A leucine in a short helical turn lay at the heart of this site on the putative pre-16S rRNA nuclease of Aeromonas hydrophila subsp. hydrophila. The heavy chain of an antibody Fv gathered around it, while the light chain covered the adjoining strands. The structures and binding effects described here were model predictions, and experiments might show otherwise.

Target sequence: MSSRSIMGFDYGTKSIGVAIGQELTGTAQPLRAIKANDGIPNWDDIDKLLKEWQPDLLVVGLPLNMDGTEQEITVRARKFGNRLHGRFGKQVEFKDERLTTTDARARLFERGGYRALEKGSVDGVSAQLILEAWMEEQYG

Starting Fv: VH: QVQLQQWGAGLLKPSETLSLTCAVYGGSFSSHVWSWIRQPPGKGLEWIGEILNGRRINYNPSLKSRVTMSVDTSKNQFSLKVSSVTAADTAVYFCARFLRSLRTLDVWGKGTTVTVSS VL: QSVLTQPPSASGTPGQRVSISCSGSSSNIGLGFVWWYQQLPGTAPKLLIFENNKRPSGVPDRFSGSKSGTSASLAISGLRSEDEADYYCAALDLKKNLTVFGTGTKVTVL

Computed backbone of the complex, before any changes:
């Protein structure tokens, strides 16, 4: 089977983090964040990213409670993923985020210390971590 | 440490099929990405493609129609075939490992010189 | 068609500093990591720098890498005669889904 290009999303009500990855090499890089108004993005901005990067698969993080139960943001993230599929016809998969924010903070600390732990920087890396975790589950 | 040994026919006529094999020693085979790169005489490096565990393959689009890569996991070997060769395929061919944790080609074979006669 | 552009040659005398530029695009160098390879005559490339500026074990600290925007640079300080080689940058292009190499720079030690 051919190697896939994968786009990851870290859903939030104020911003949605975006990353791009290559399945075969397990490489993911943050692209940018897309603004959201009460969880609603400018769908034209997403369309532009999808046309530019032409990913074969979309991965959306699911921000579950630590006990695995859903919360309001989890429901909204799932709806966002369903809208990606409905609007653009792309295959969407979901990835459990429960440890991702902790890992993002650890990675930013390793890269740049305390300044890299600013709120925006952590959110920008979370989509990358979602993709890396998803790819690691597939290929170890 | 991981070592790569490579072999194959070095002299071909136009229209023949180039066939090279690379054997992996001293490390895990199935968890790594295996690559082929070539270098024409006096020129730079050209990436040919990569394969992960026989399941996922990525080829250079300029070569894709003529290239086939495969693995033999029982022998820890991976192979390259290039069909319908011409003089433009004359090069030193390297096998290499793409190490996913460092995201780079970290171990290289010594190279096999392939000459396509005119 | 994606290649990374390097000067074809660079030179210096023993003890000097030589720098090699590598120019790419937003989908390769601008987005991700750069590697550097040293290729001595008649040999396979050897990994010199990974993740923009990190050295594998056994590579002397007189080799250093940096990246800014869509460009990268390799510097060789304290140039030695054994540094006479070809040097290649490389990167993953995440839009084209392939590995791209630089055009190569021949370093000559005068």
């Amino acid at each position: 089977m051919s190697s896939r290009s994968i786009m990851g999303f870290d859903y939030g009500t104020k911003s949605i983090g975006v990353a791009i990855g290559q399945e075969l090499t397990g490489t993911a890089q943050p692209l940018r964040a897309i603004k959201a108004n009460d969880g609603i993005p400018n769908w034209d901005d997403i369309d532009k990213l999808l046309k530019e990067w032409q990913p074969d698969l979309l991965v959306v993080g699911l921000p579950l409670n630590m006990d695995g139960t859903e919360q309001e943001i989890t429901v909204r993230a799932r709806k966002f993923g369903n809208r990606l599929h409905g609007r653009f016809g792309k295959q969407v998969e979901f990835k459990d985020e429960r440890l991702t924010t902790t890992d993002a903070r650890a990675r930013l600390f390793e890269r740049g210390g305390y300044r890299a732990l600013e709120k925006g920087s952590v959110d920008g890396v979370s989509a990358q971590l979602i993709l890396e975790a998803w790819m690691e589950e597939q290929y170890g | 440490q991981v070592q790569l040994q490579q072999w194959g026919a070095g002299l071909l006529k136009p229209s023949e099929t180039l066939s090279l094999t690379c054997a992996v020693y001293g490390g895990s085979f199935s968890s790594h990405v295996w690559s082929w790169i070539r270098q024409p005489p006096g020129k730079g490096l050209e990436w040919i493609g990569e394969i992960l565990n026989g399941r996922r393959i990525n080829y250079n689009p300029s070569l894709k129609s003529r290239v086939t890569m495969s693995v033999d996991t029982s022998k820890n070997q991976f192979s390259l075939k290039v069909s319908s060769v011409t003089a433009a395929d004359t090069a030193v061919y390297f096998c290499a490992r793409f190490l996913r944790s460092l995201r780079t080609l970290d171990v290289w074979g010594k190279g096999t010189t392939v000459t396509v006669s005119s | 068609q994606s290649v990374l552009t390097q000067p074809p040659s660079a030179s210096g005398t023993p003890g000097q500093r030589v720098s090699i530029s590598c120019s790419g695009s937003s989908s390769n160098i601008g987005l991700g990591f750069v590697w550097w390879y040293q290729q001595l005559p008649g040999t396979a490339p050897k990994l010199l720098i990974f993740e923009n500026n990190k050295r594998p074990s056994g590579v002397p600290d007189r080799f250093s890498g940096s990246k800014s925007g869509t460009s990268a640079s390799l510097a060789i300080s304290g140039l030695r005669s054994e540094d006479e080689a070809d040097y290649y940058c490389a990167a993953l292009d995440l839009k084209k889904n392939l590995t791209v190499f630089g055009t190569g720079t021949k370093v000559t030690v005068l």

Antibody residues carry the prefix H: or L: and are numbered sequentially along each chain; unprefixed residues belong to the target. Each mutant was made from the best design so far, the incumbent.

Against the starting design, the L:L94F mutant was predicted to be the stronger binder, and it became the incumbent. In CDR-L3, L:Leu94 had rested on Ile20 and Gln29. Phenylalanine kept both and reached Gly21, Gln22, Thr27 and Trp53, suggesting that a broad ring covered these strands better. Nearby, Gln22 traded its hydrogen bond with L:Asn97 for one with the L:Asp93 backbone.

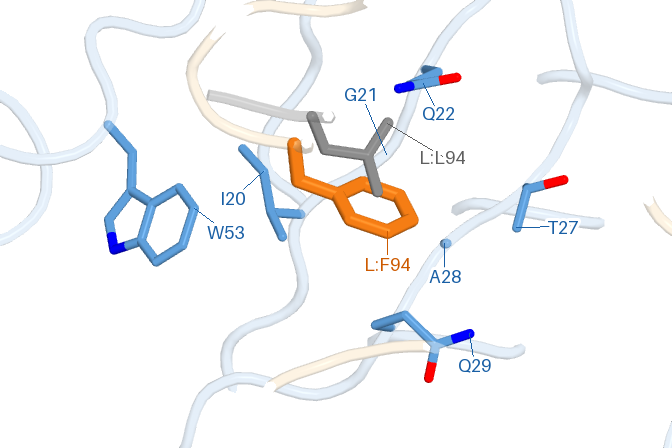
L:L94F, old side chain gray and new orange, with target residues including Ile20, Gln22, Gln29 and Trp53 in blue. Dashes in these pictures mark polar contacts in a single prediction; the text follows the consensus of the predictions, so the two can differ.

H:R55E left the computed stability of the complex about the same and was not kept. This CDR-H2 residue lost its backbone hydrogen bond to Met1, while H:Arg100 gained bonds to the backbones of Glu23 and Tyr139, perhaps in compensation.

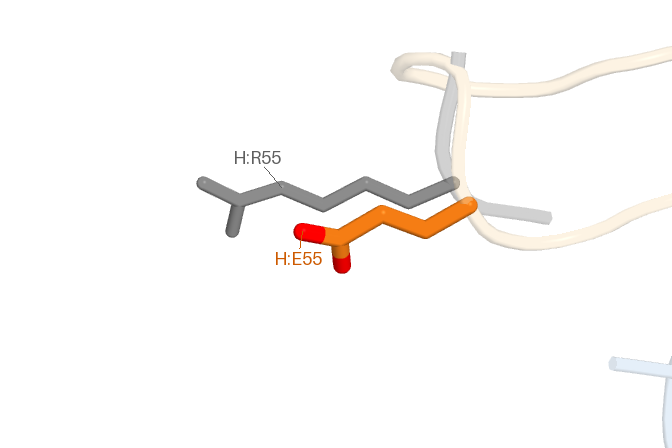
The H:R55E replacement, with no target residue near enough to draw.

Predicted binding deteriorated sharply after H:V33G, which was discarded. H:Val33 in CDR-H1 had lain against Leu24, the central leucine. The mutant could not be placed reliably on the target, so its contacts were unknown. Glycine may have removed hydrophobic support for Leu24 or loosened the loop.

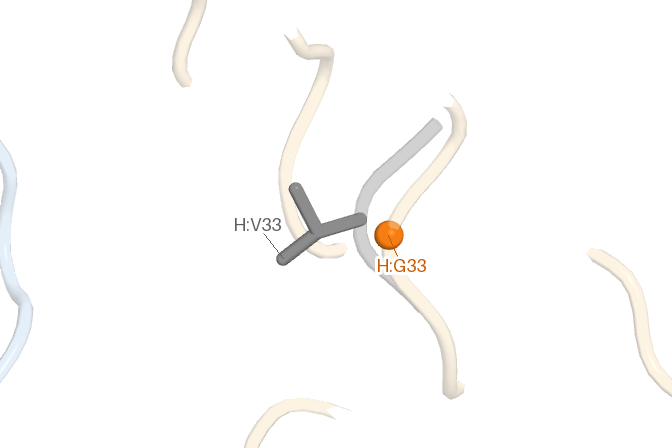
H:V33G, with the previous binder superimposed on the new pose.

Bearing H:I57S, the Fv was predicted to bind slightly more strongly, and this mutant became the incumbent. Serine made the same backbone-to-backbone hydrogen bonds with Met1 and Ser3 as isoleucine had, so the contacts did not explain the small gain.

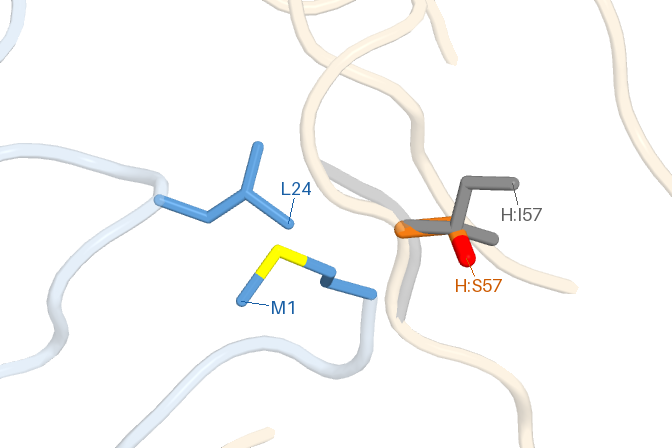
H:I57S beside Met1 and Leu24.

The H:L52W mutant was expected to bind about as well as the incumbent, which stayed. Tryptophan met Leu24 and Tyr139 just as leucine had, finding no new partner for its larger surface, and H:Arg100 lost a hydrogen bond to the Thr25 backbone.

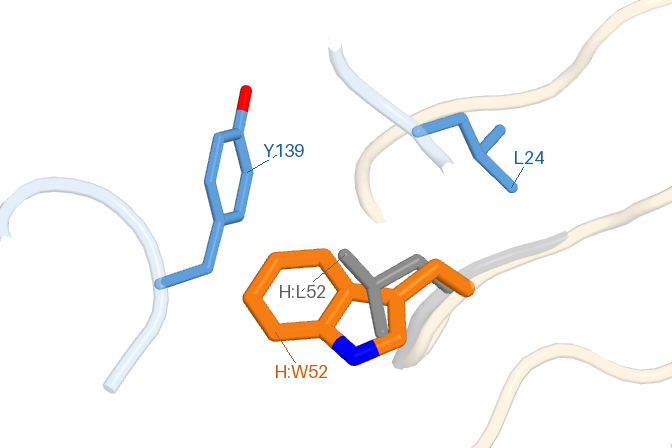
H:L52W with Leu24 and Tyr139.

H:R55E, now alongside H:Ser57, again left the modelled complex about as stable and was set aside. This time the backbone bond to Met1 survived the charge reversal. Elsewhere, H:Arg103 lost its salt bridge with Glu132 and contacted Arg111. Neither test suggested a need for positive charge at H:55.

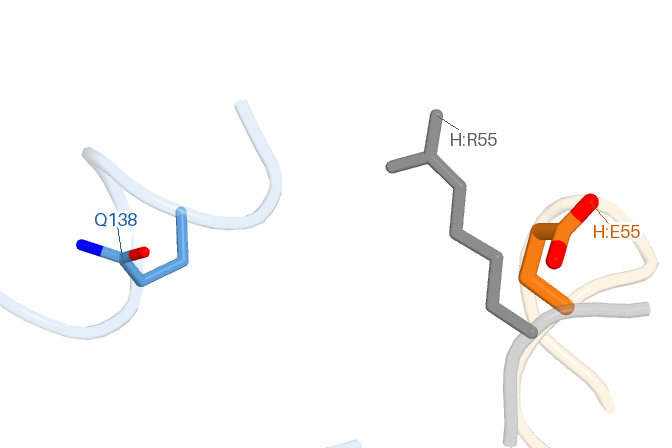
H:R55E near Gln138.

Computed binding remained comparable after L:S26R, and the incumbent stood. The CDR-L1 serine had only grazed Trp53. Arginine also brushed Leu31 and Glu52 but formed no salt bridge, consistent with a position on the rim of the interface.

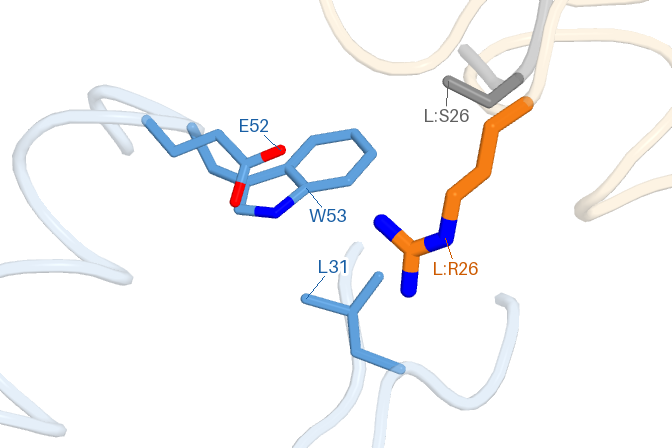
L:S26R with Leu31, Glu52 and Trp53.

With H:R56L, the Fv bound slightly more strongly in the model, and the replacement was carried forward. Arginine had formed a salt bridge with Glu23 and hydrogen bonds to Tyr139 and the Ser2 backbone, but it sat close to the like charge of Arg4. Leucine gave up those polar bonds and nestled against Met1, Glu23, Leu24 and Tyr139. Nonpolar packing and relief from repulsion apparently just outweighed the loss.

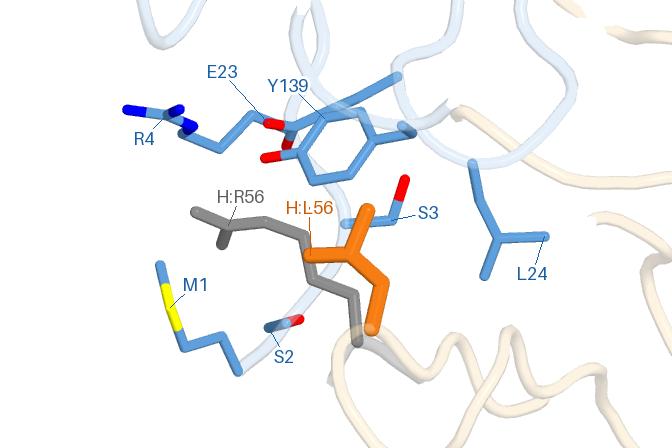
H:R56L among Met1, Arg4, Glu23, Leu24 and Tyr139.

Versus the incumbent, the H:R103E mutant was predicted to be the weaker binder and was rejected. Both side chains at this CDR-H3 position touched Thr27, but glutamate could not keep the salt bridge with Glu132. Other mutants lost that bridge at little apparent cost, so placing an acid near Glu132 probably added to the penalty.

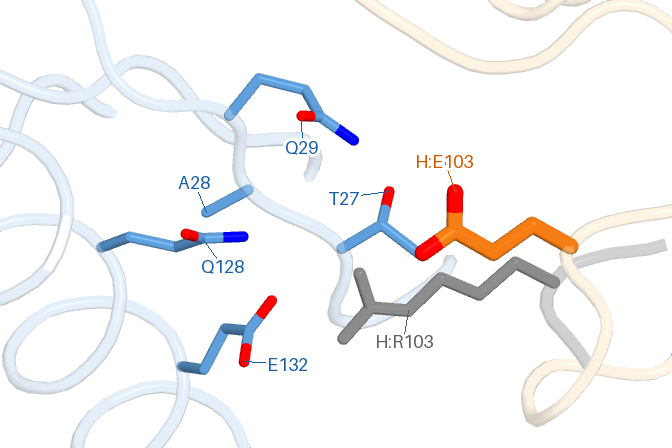
H:R103E with Thr27, Gln128 and Glu132.

L:G32H destabilized the modelled complex and was dropped. Glycine in CDR-L1 had scarcely reached Gln29, whereas histidine hydrogen-bonded to it and pressed on Thr27. However, H:Leu52 parted from Tyr139, H:Arg100 lost its packing against Thr25, and the L:Leu98 backbone lost its bond to Gln22. The added bulk may have shifted the Fv, costing more than the local contacts repaid.

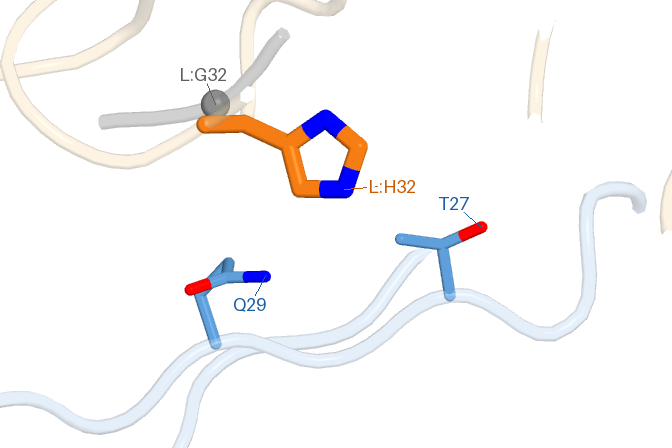
L:G32H beside Thr27 and Gln29.

Predicted binding was little changed after L:L98Q, which was not retained. Leucine had bonded to Gln22 through its backbone, while glutamine made only glancing contact. New hydrogen bonds from H:Arg55 and L:Lys54 to the backbones of Gln138 and Arg111, respectively, may have balanced the loss.

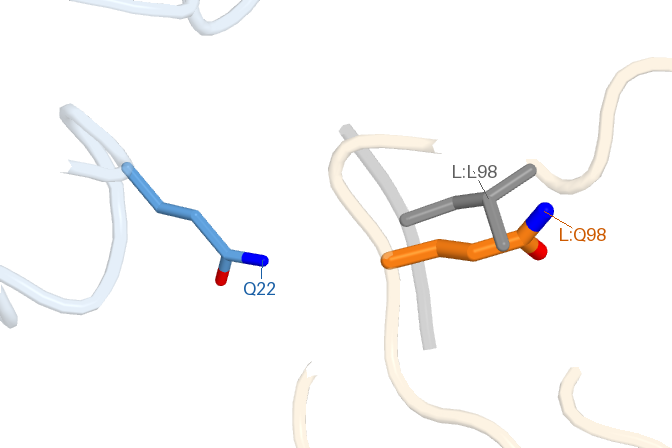
L:L98Q next to Gln22.

Carrying L:D93L, the Fv was predicted to bind far less strongly, and the incumbent remained. The backbone bond from this position to Gln22 persisted, so the local contact did not explain the drop. Across the interface, H:Leu56 lost its packing on Glu23 and Leu24, and H:Leu52 left Tyr139. Aspartate may have maintained a CDR-L3 shape that helped seat both chains.

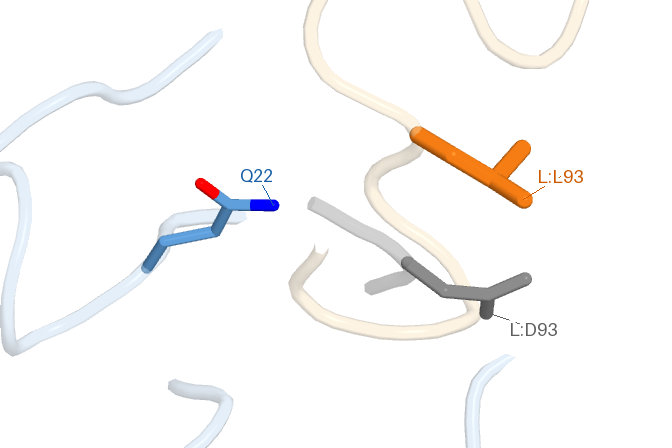
L:D93L with Gln22.

The H:S57L mutant was computed to be about as good a binder as the incumbent, so serine stayed. The backbone bonds to Met1 and Ser3 held once more. Their persistence with isoleucine, serine and leucine suggested that this position worked chiefly through its main chain.

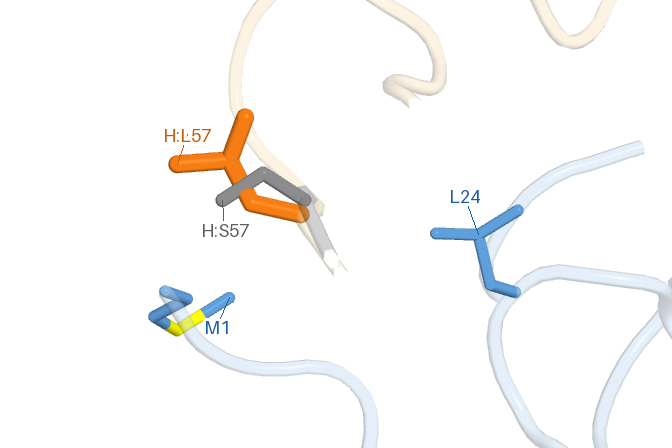
H:S57L near Met1 and Leu24.

L:F94Y left the predicted stability of the complex essentially unchanged, and phenylalanine was retained. Tyrosine preserved the ring's contacts, reached Ala28 and hydrogen-bonded to Thr27, while the salt bridge between H:Arg103 and Glu132 disappeared. Such losses, or the cost of stripping water from the hydroxyl, may have cancelled the new bond.

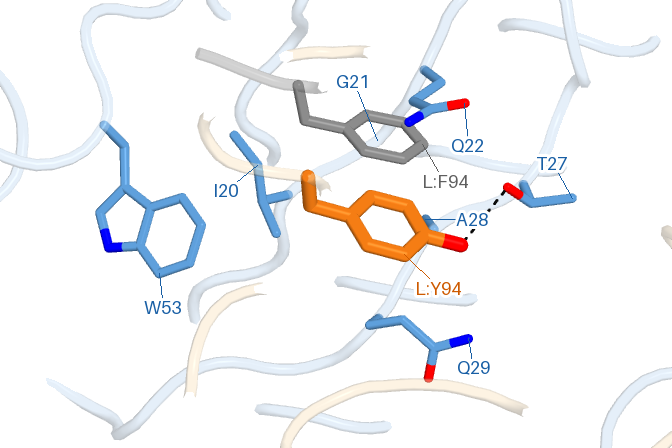
L:F94Y among Ile20, Gln22, Thr27, Ala28 and Gln29.

Modelled binding stayed comparable after H:N58L, which was not adopted. Leucine kept asparagine's contact with Ser3 and added Gln22, but heavy-chain packing was lost elsewhere, including that of H:Glu50 on Leu24. The exchange appeared roughly even.

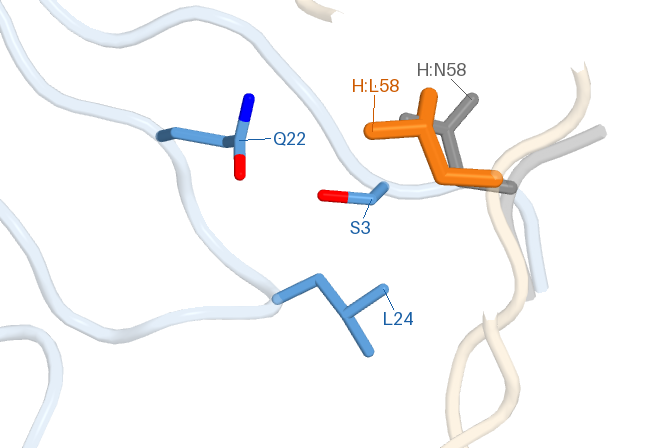
H:N58L with Ser3, Gln22 and Leu24.

Bearing L:F94S, the Fv was expected to bind much less strongly, and the mutant was rejected. Serine touched only Trp53, giving up the ring's hold on Ile20, Gly21, Gln22, Thr27 and Gln29. Together with the leucine and tyrosine results, this implied that the strands rewarded a large, flat side chain.

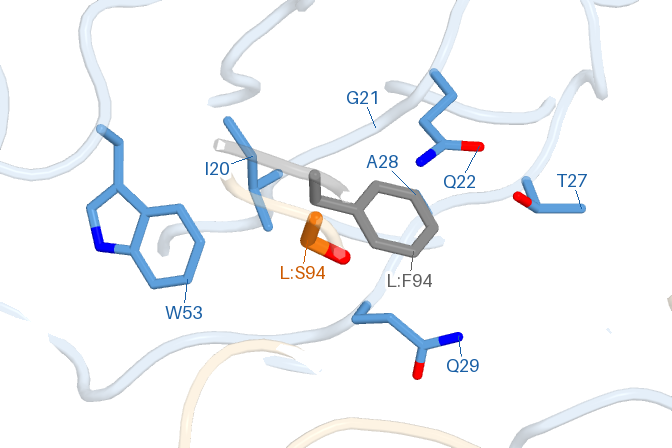
L:F94S with Ile20, Gln22, Thr27, Gln29 and Trp53.

The best design overall combined L:L94F with H:I57S/R56L. It was predicted to bind far better than the starting Fv, and its interface was modelled with confidence.

Final Fv: VH: QVQLQQWGAGLLKPSETLSLTCAVYGGSFSSHVWSWIRQPPGKGLEWIGEILNGRLSNYNPSLKSRVTMSVDTSKNQFSLKVSSVTAADTAVYFCARFLRSLRTLDVWGKGTTVTVSS VL: QSVLTQPPSASGTPGQRVSISCSGSSSNIGLGFVWWYQQLPGTAPKLLIFENNKRPSGVPDRFSGSKSGTSASLAISGLRSEDEADYYCAALDFKKNLTVFGTGTKVTVL

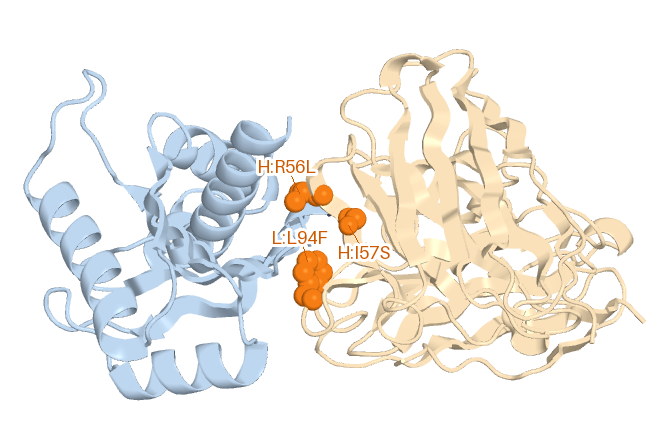
The final complex, with the target pale blue, the binder pale orange and the replaced side chains as orange spheres.

The predictions favored a binder that laid an aromatic ring, phenylalanine or tyrosine at L:94, across the strands bearing Ile20 and Gln29. Around Leu24 they favored nonpolar side chains: valine at H:33 and, by a slight margin, leucine over arginine at H:56, near Arg4. Arginine suited H:103, opposite Glu132, and aspartate suited L:93, possibly for structural reasons. H:57 paired with the target's N-terminus through its backbone and accepted varied side chains, while the replacements tried at H:52, H:55, H:58, L:26 and L:98 made little difference. The changes to avoid, by these predictions, were shrinking H:Val33 or L:Phe94, making H:103 acidic, exchanging L:Asp93 for leucine, and putting a bulky residue such as histidine in place of L:Gly32.